The target was the bAvd-like domain-containing protein from the Patescibacteria group.

Target sequence: MEKEKPNKDSFQETPIIYHLSMLYENARQAIRSFPKHERYSLGEKIERLILESIELAVSANIATKYERENYLIRLGAKIDVLKIIFRLALGAKFIEFSKYLGTEKQLLELGKMTGGWLRFCRAHS

Starting minibinder sequence: GIEELLKQLKEIVELHIEEDPEVAEETVRTLGGIILEKAKAKGPKAVKLVKKRNKALMKMVKKAM

Backbone model:
Amino acid sequence: MEKEKPNKDSFQETPIIYHLSMLYENARQAIRSFPKHERYSLGEKIERLILESIELAVSANIATKYERENYLIRLGAKIDVLKIIFRLALGAKFIEFSKYLGTEKQLLELGKMTGGWLRFCRAHS
Amino acid sequence: GIEELLKQLKEIVELHIEEDPEVAEETVRTLGGIILEKAKAKGPKAVKLVKKRNKALMKMVKKAM
């Protein structure tokens, strides 16, 4: 199971975890600019969602193939929620526009990677 | 600057076109509109540039629909 050949019909999950870690660091920087009350409400929610996403990505990496799909579906859902929350932060002017654009790009790339992993799992069940 | 924002917008729009052209269209309208408002503070050359680039992005999206 854990001896699959690298680079042949396999998905590399390490980039997702790396990109989630980068998103976490960038989100913390953006949250420092939130109004104080929002840091402890919306900001805390953002941080929790990203950390939960990292947990799901790690779980998907070590899961059996029967469990992996469920983790990836849940990961995709959290990424989608994060897109909405950052859009709300933009509308409320909690986040600078250029920082929002960078974050949106990160979330879209993460969604693409998660969807690719999900499609791979479904094709190789 | 305005050029960097337009570059970022293009990258975002290109990512959306692959999955959902309707979202790409909304993205050009909303985020491109925000860039246009920022360009108004910079002057008429910036406004002209942003209008041209938003129009080009919308054409690209419409072709994918």
């Amino acid at each position: 199971m854990e001896k699959e050949k690298p680079n042949k019909d396999s998905f590399q999950e390490t980039p997702i975890i790396y990109h989630l870690s980068m998103l976490y660091e960038n989100a913390r920087q953006a949250i420092r600019s939130f109004p104080k009350h929002e840091r402890y409400s919306l900001g805390e929610k953002i941080e929790r969602l990203i950390l939960e996403s990292i947990e799901l990505a790690v779980s998907a990496n070590i899961a059996t193939k029967y469990e992996r799909e469920n983790y990836l579906i849940r990961l995709g859902a959290k990424i989608d929620v994060l897109k909405i929350i950052f859009r709300l932060a933009l509308g409320a002017k909690f986040i600078e526009f250029s920082k929002y654009l960078g974050t949106e790009k990160q979330l879209l790339e993460l969604g693409k990677m998660t969807g690719g992993w999900l499609r791979f799992c479904r094709a190789h069940s | 600057g305005i050029e960097e924002l337009l570059k970022q917008l293009k990258e975002i729009v290109e990512l959306h076109i692959e999955e959902d052209p309707e979202v790409a269209e909304e993205t050009v309208r909303t985020l491109g509109g925000i860039i246009l408002e920022k360009a108004k503070a910079k002057g008429p050359k910036a406004v002209k540039l942003v209008k041209k680039r938003n129009k080009a992005l919308m054409k690209m999206v419409k072709k994918a629909m």

All structures and effects on binding described here were computed predictions, not measurements.

The first design, p.Leu31Ile/p.Asn54Leu, was predicted to bind more weakly than the starting binder, which remained the baseline. Leu31, in the binder's second helix, had rested against target Phe97 and Tyr100, while Asn54, in its third, had no stable contact. The variant could not be placed reliably. Altered branching at position 31 may have suited the aromatic rings less well, but the substitutions were not separated.

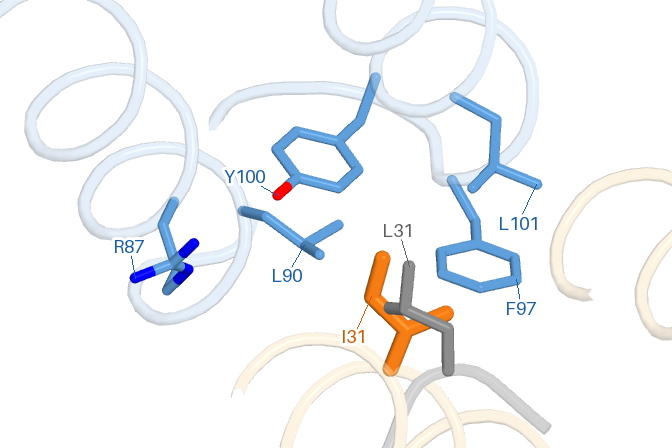
The p.Leu31Ile site, with the old side chain in gray, the new in orange and target residues, including Phe97 and Tyr100, in blue. Throughout, dashed lines are the polar contacts of just the one model drawn; the description keeps to bonds found in a majority of the models.

Predicted affinity decreased with p.Glu19Lys, in the first helix. Binder Glu19 had no persistent partner and the variant had no dependable placement, so contacts did not explain the result. Added positive charge may have been unwelcome at a site rich in lysine and arginine.

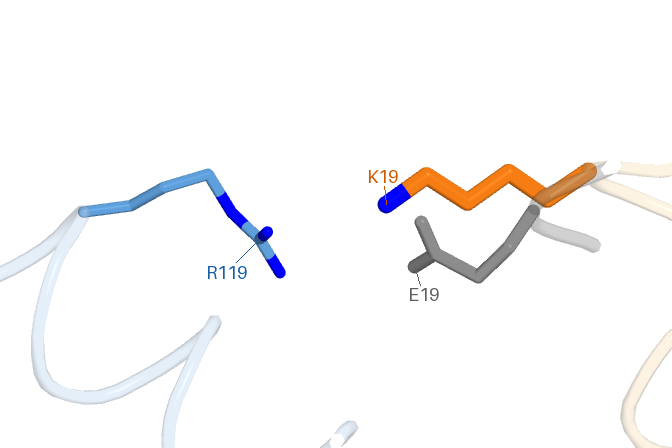
Substitution p.Glu19Lys with target Arg119.

With p.Ile12Val, predicted binding was greatly improved, and this design became the baseline. Ile12, in the binder's first helix, had touched target Leu101, Glu104, Lys105 and Leu108; valine kept all but Leu108. Binder Gln8 gained hydrogen bonds to target Ser98, including its backbone, and binder Glu11 now packed against target Lys105. Removing a methylene group probably let the helix settle more snugly.

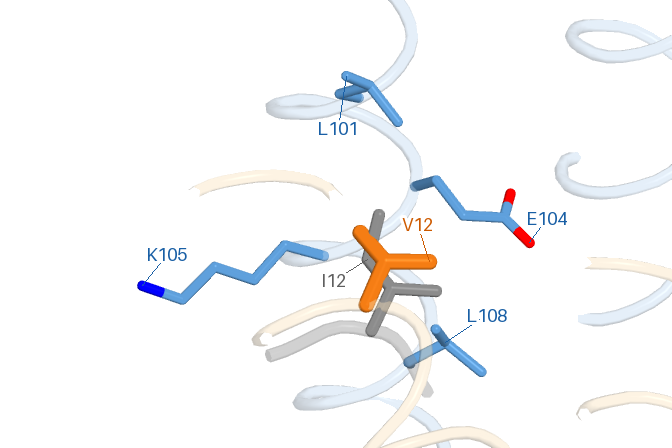
Substitution p.Ile12Val among target Leu101, Glu104, Lys105 and Leu108.

The neighbouring substitution p.Glu11Lys was predicted to be severely damaging. Binder Glu11 had formed a salt bridge with target Lys105, and no convincing complex emerged after the charge reversal, which presumably replaced attraction with repulsion.

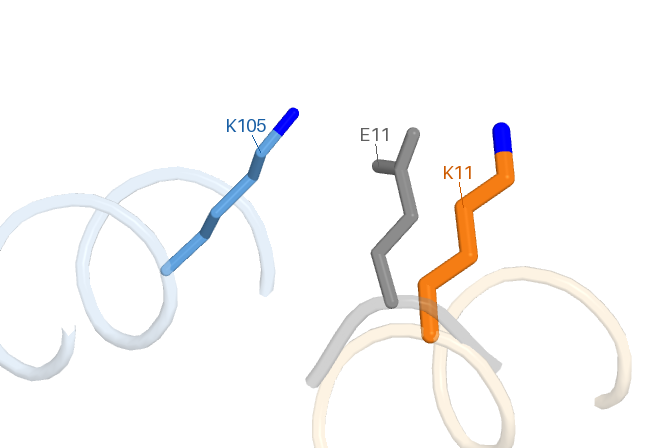
Substitution p.Glu11Lys with target Lys105.

The design p.Leu5Ile/p.Lys38Thr was predicted to bind far more weakly. Binder Leu5 had lain against target Phe97 and Ser98, and binder Lys38 against the same phenylalanine. The binder now sat differently, its Ile5 meeting target Ile84, Arg87 and Leu88, and its Thr38 meeting target Leu88. Either β-branched replacement might have disturbed the original packing around the ring.

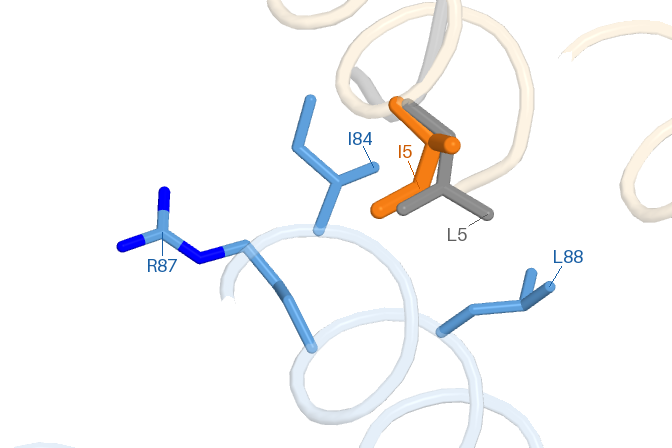
Substitution p.Leu5Ile with target Ile84, Arg87 and Leu88, the old binder superimposed on the new pose.

Predicted affinity increased with p.Asn54Leu/p.Met65Gln, and both substitutions entered the baseline. Neither binder position, in the third helix and the terminal loop respectively, engaged the target consistently before or after, so direct contacts offered no explanation. Leucine favours helices more than asparagine does and may have steadied the fold, although neither change could be credited alone.

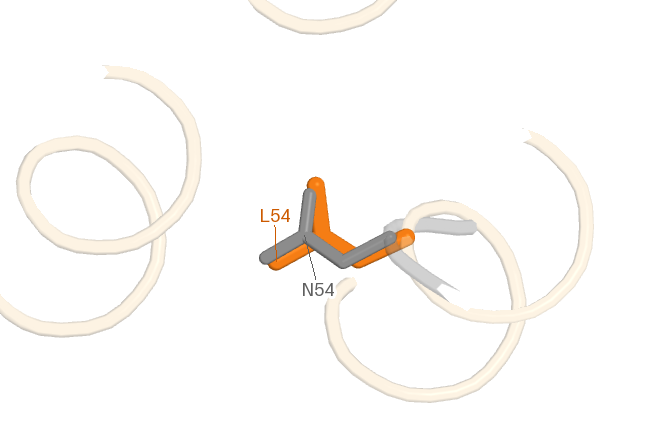
Substitution p.Asn54Leu, with no target residue near enough to draw.

For p.Val12Leu, predicted binding was sharply reduced. The new side chain retained target Glu104 and Lys105 but exchanged Leu101 for Leu108. A salt bridge present in the baseline, between binder Glu19 and target Lys83, also disappeared, suggesting that extra bulk had shifted the helix.

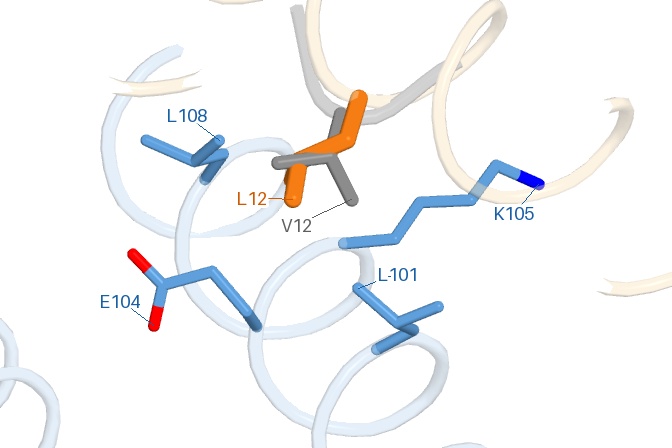
Substitution p.Val12Leu among target Leu101, Glu104, Lys105 and Leu108.

Introducing p.Leu5Phe was predicted to be highly damaging. Binder Leu5 had fitted against target Phe97 and Ser98, whereas the variant's position on the target was uncertain. A larger, rigid ring was perhaps harder to accommodate, even beside an aromatic partner.

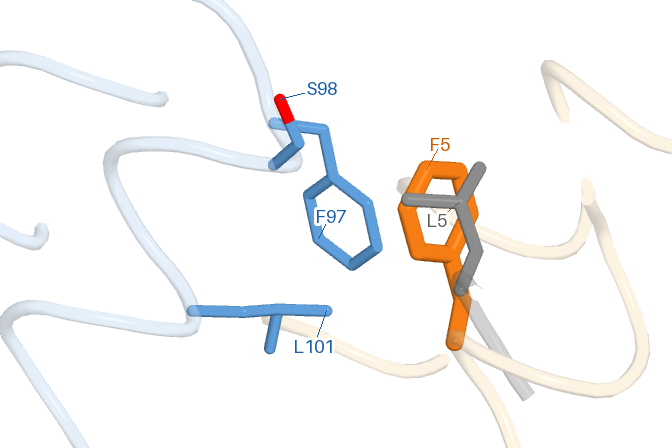
Substitution p.Leu5Phe with target Phe97, Ser98 and Leu101.

Predicted affinity decreased steeply with p.Leu31Val. No trustworthy arrangement replaced the packing of binder Leu31 against target Phe97 and Tyr100. Valine, like the isoleucine tried earlier, branches next to the backbone, so leucine's shape or helical preference may have mattered beyond its hydrophobicity.

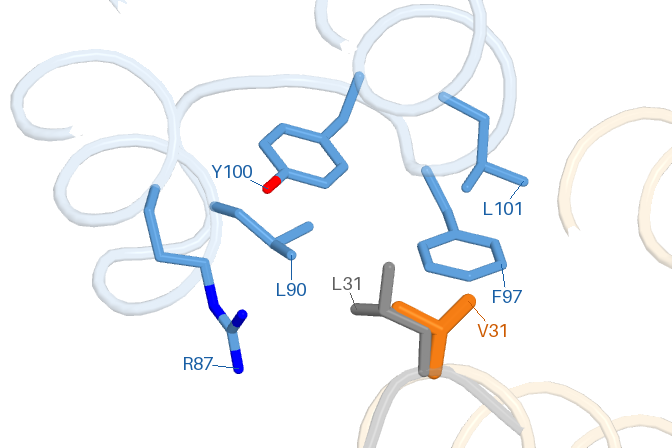
Substitution p.Leu31Val overlaid on the earlier design's pose, with target residues including Phe97 and Tyr100.

The pair p.Gln8Thr/p.Glu19Phe greatly reduced predicted binding. Binder Thr8 still touched target Leu101 but lacked glutamine's hydrogen bonds to target Ser98, probably being too short. Binder Phe19 lay against target Lys112, and the salt bridge to target Lys83 was gone. Nearby packing also changed: binder Leu9 gained target Leu101, binder Val12 moved from that residue to target Leu108, and binder Leu15 lost target Lys105. Either substitution could have been responsible.

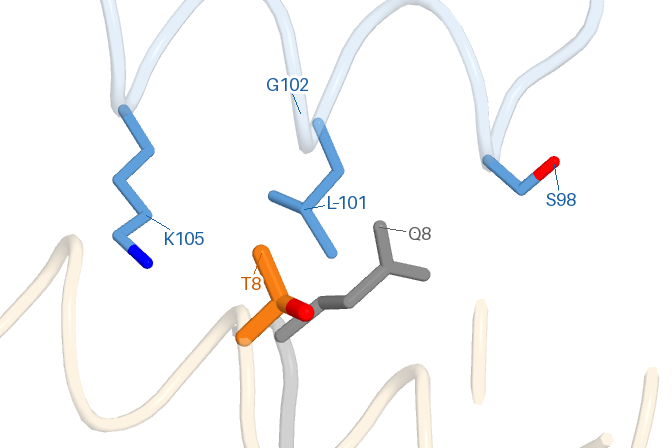
Substitution p.Gln8Thr with target Ser98, Leu101, Gly102 and Lys105.

In the second helix, p.Ile34Asp was predicted to be strongly damaging. Binder Ile34 had covered target Leu90 and Phe97, and the variant found no well-defined binding mode. Burying a carboxylate against these nonpolar residues would probably cost hydration without supplying a compensating partner.

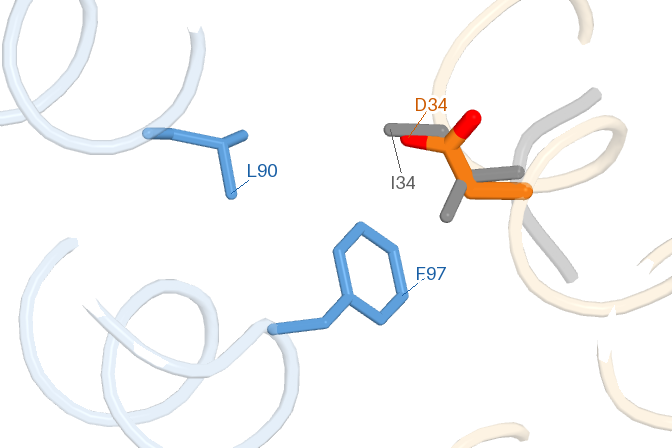
Substitution p.Ile34Asp with target Leu90 and Phe97.

A design carrying p.Glu18Lys was predicted to bind much more weakly. Binder Glu18 had formed a salt bridge with target Lys112, whereas lysine made no lasting contact. Binder Val12, His16 and Glu19 also lost their respective interactions with target Leu101, Glu104 and Lys83, as though repulsion had loosened much of the first helix.

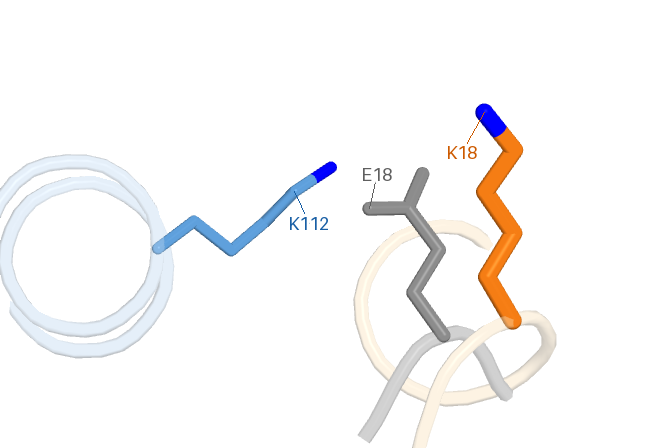
Substitution p.Glu18Lys with target Lys112.

The reversion p.Val12Ile caused a large decrease in predicted affinity. Isoleucine touched the same target residues as valine, but binder His16 lost its hydrogen bond to target Glu104, and binder Glu19 its bridge to target Lys83. As with leucine, the cost of a larger residue seemed to appear further along the helix.

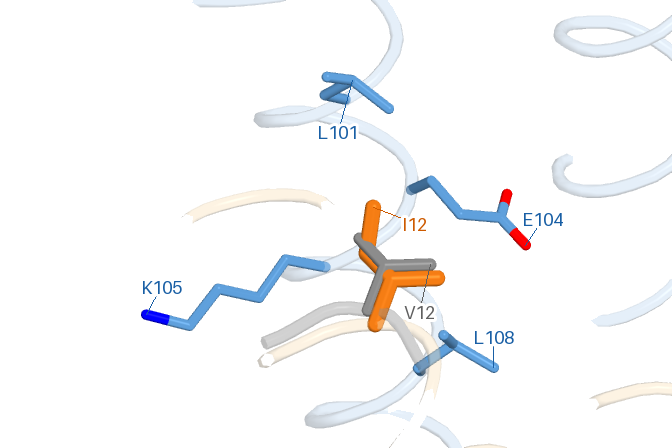
Substitution p.Val12Ile among target Leu101, Glu104, Lys105 and Leu108.

The substitution p.His16Gln, in the first helix, was predicted to be advantageous and was carried into the baseline. Glutamine preserved the contact with target Leu108 but gave up histidine's hydrogen bond to target Glu104, while binder Val12 added target Leu108 to its partners. The more flexible side chain may have allowed packing that outweighed the lost bond.

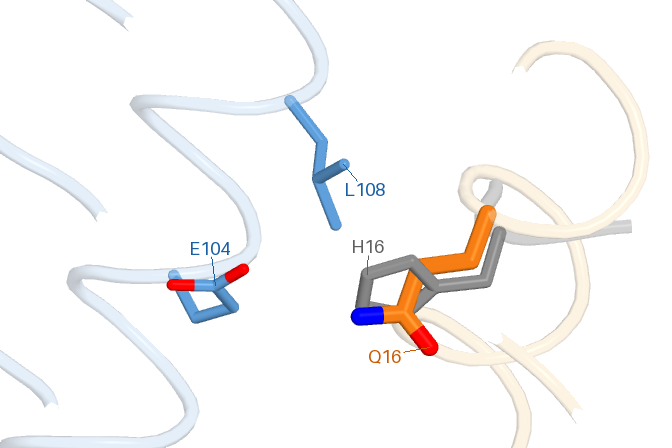
Substitution p.His16Gln with target Glu104 and Leu108.

Predicted binding was heavily reduced by p.Lys38Leu. Lys38, in the binder's second helix, had leaned on target Phe97, and the variant could not be positioned with confidence. Lysine's long chain can lie along a ring while its charged tip stays solvated, which a shorter, branched residue perhaps could not imitate.

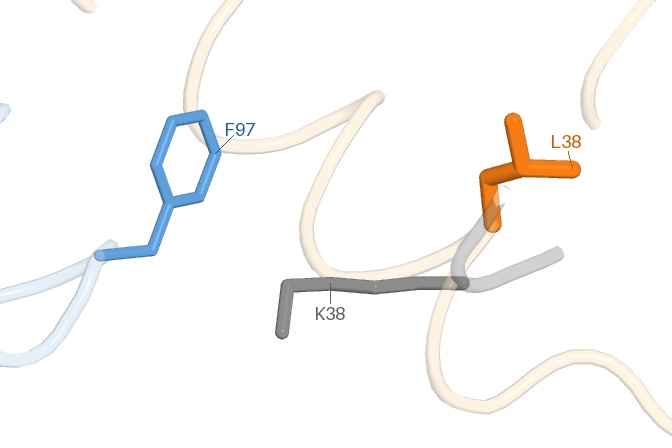
Substitution p.Lys38Leu overlaid on the earlier design's pose, with target Phe97.

With p.Leu5Phe/p.Glu18Asp, predicted affinity decreased greatly. Binder Phe5 still met target Phe97 and Ser98, and binder Asp18 kept the salt bridge to target Lys112, so the contacts left the loss unexplained. Phenylalanine alone had fared badly on an earlier baseline, making it a plausible cause; the effect of the shorter acid remained unknown.

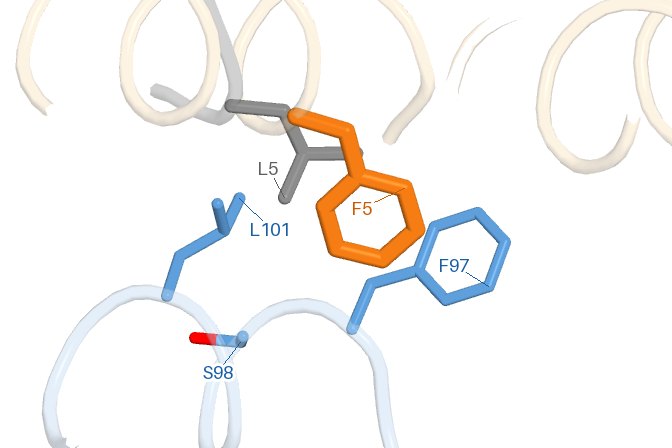
Substitution p.Leu5Phe beside target Phe97, Ser98 and Leu101.

The combination p.Gln16Ile/p.Leu31Lys was predicted to be very damaging. Both binder positions kept their packing partners, Lys31 adding a salt bridge to target Glu104, and binder Leu15 reached target Lys112. However, binder Glu18 lost its bridge to that lysine, and binder Gln8 and Val12 no longer packed against target Ser98 and Leu101, respectively. The new ion pair apparently did not repay these losses, which could not be assigned to either substitution.

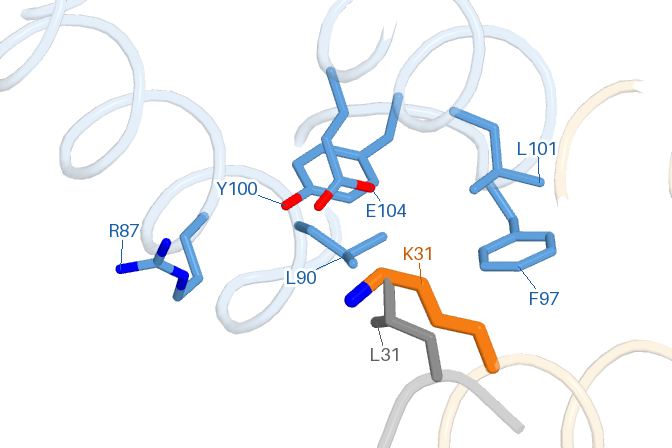
Substitution p.Leu31Lys with target residues including Phe97, Tyr100 and Glu104.

The design p.Leu5Phe/p.Gln8Val was predicted to bind far more weakly. Binder Phe5 extended its contacts to target Leu101, which binder Val8 also touched, but valine's side chain could not hydrogen-bond to target Ser98. Binder Val12 and Leu15 lost target Leu101 and Lys105, respectively. Added nonpolar contact seemed a poor exchange, although the substitutions' effects were not separable.

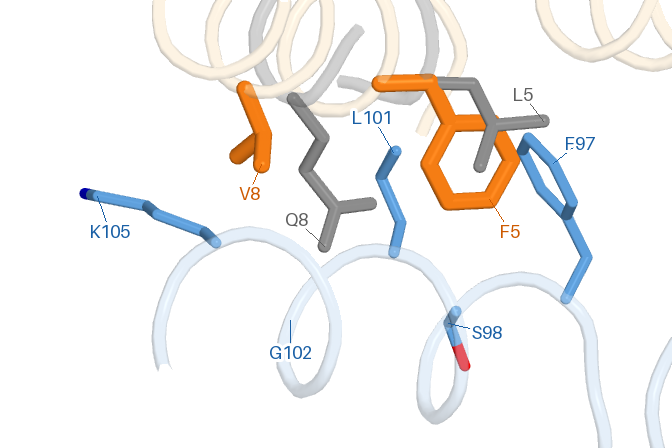
Substitutions p.Leu5Phe/p.Gln8Val with target Phe97, Ser98, Leu101, Gly102 and Lys105.

The best design overall carried p.Ile12Val/p.His16Gln/p.Asn54Leu/p.Met65Gln and was predicted to bind far more tightly than the starting binder, with a confidently modelled interface.

Final sequence: GIEELLKQLKEVVELQIEEDPEVAEETVRTLGGIILEKAKAKGPKAVKLVKKRLKALMKMVKKAQ

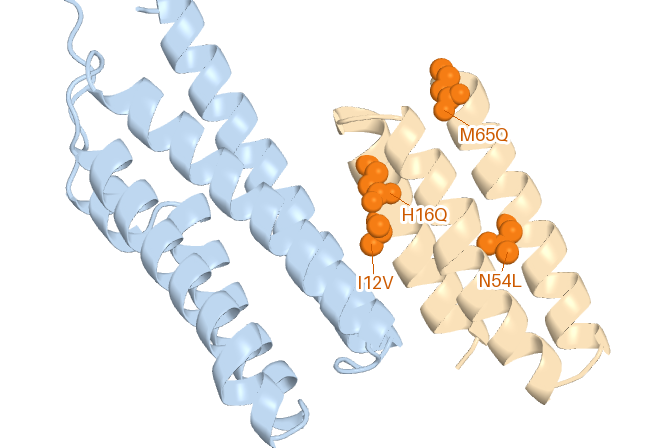
The final complex, with the target in pale blue, the binder in pale orange and side chains differing from the start as orange spheres.

The predictions favoured a binder that surrounded target Phe97 with its Leu5, Leu31, Ile34, Ile35 and Lys38, and met the target surface from Leu101 to Leu108 with its Val12, Leu15 and Gln16. Fit appeared to matter more than bulk: valine outperformed isoleucine and leucine at binder position 12, and glutamine outperformed histidine at 16. Around this packing, the favoured design hydrogen-bonded its Gln8 to target Ser98 and its Thr30, never varied, to target Arg87, while its Glu11, Glu18 and Glu19 paired with target Lys105, Lys112 and Lys83, respectively.

On the binder, the predictions argued against reversing those acidic charges, enlarging position 12, or placing phenylalanine at 5, valine at 31, aspartate at 34 or leucine at 38. Shortening its Gln8 was also disfavoured, though only ever alongside another substitution.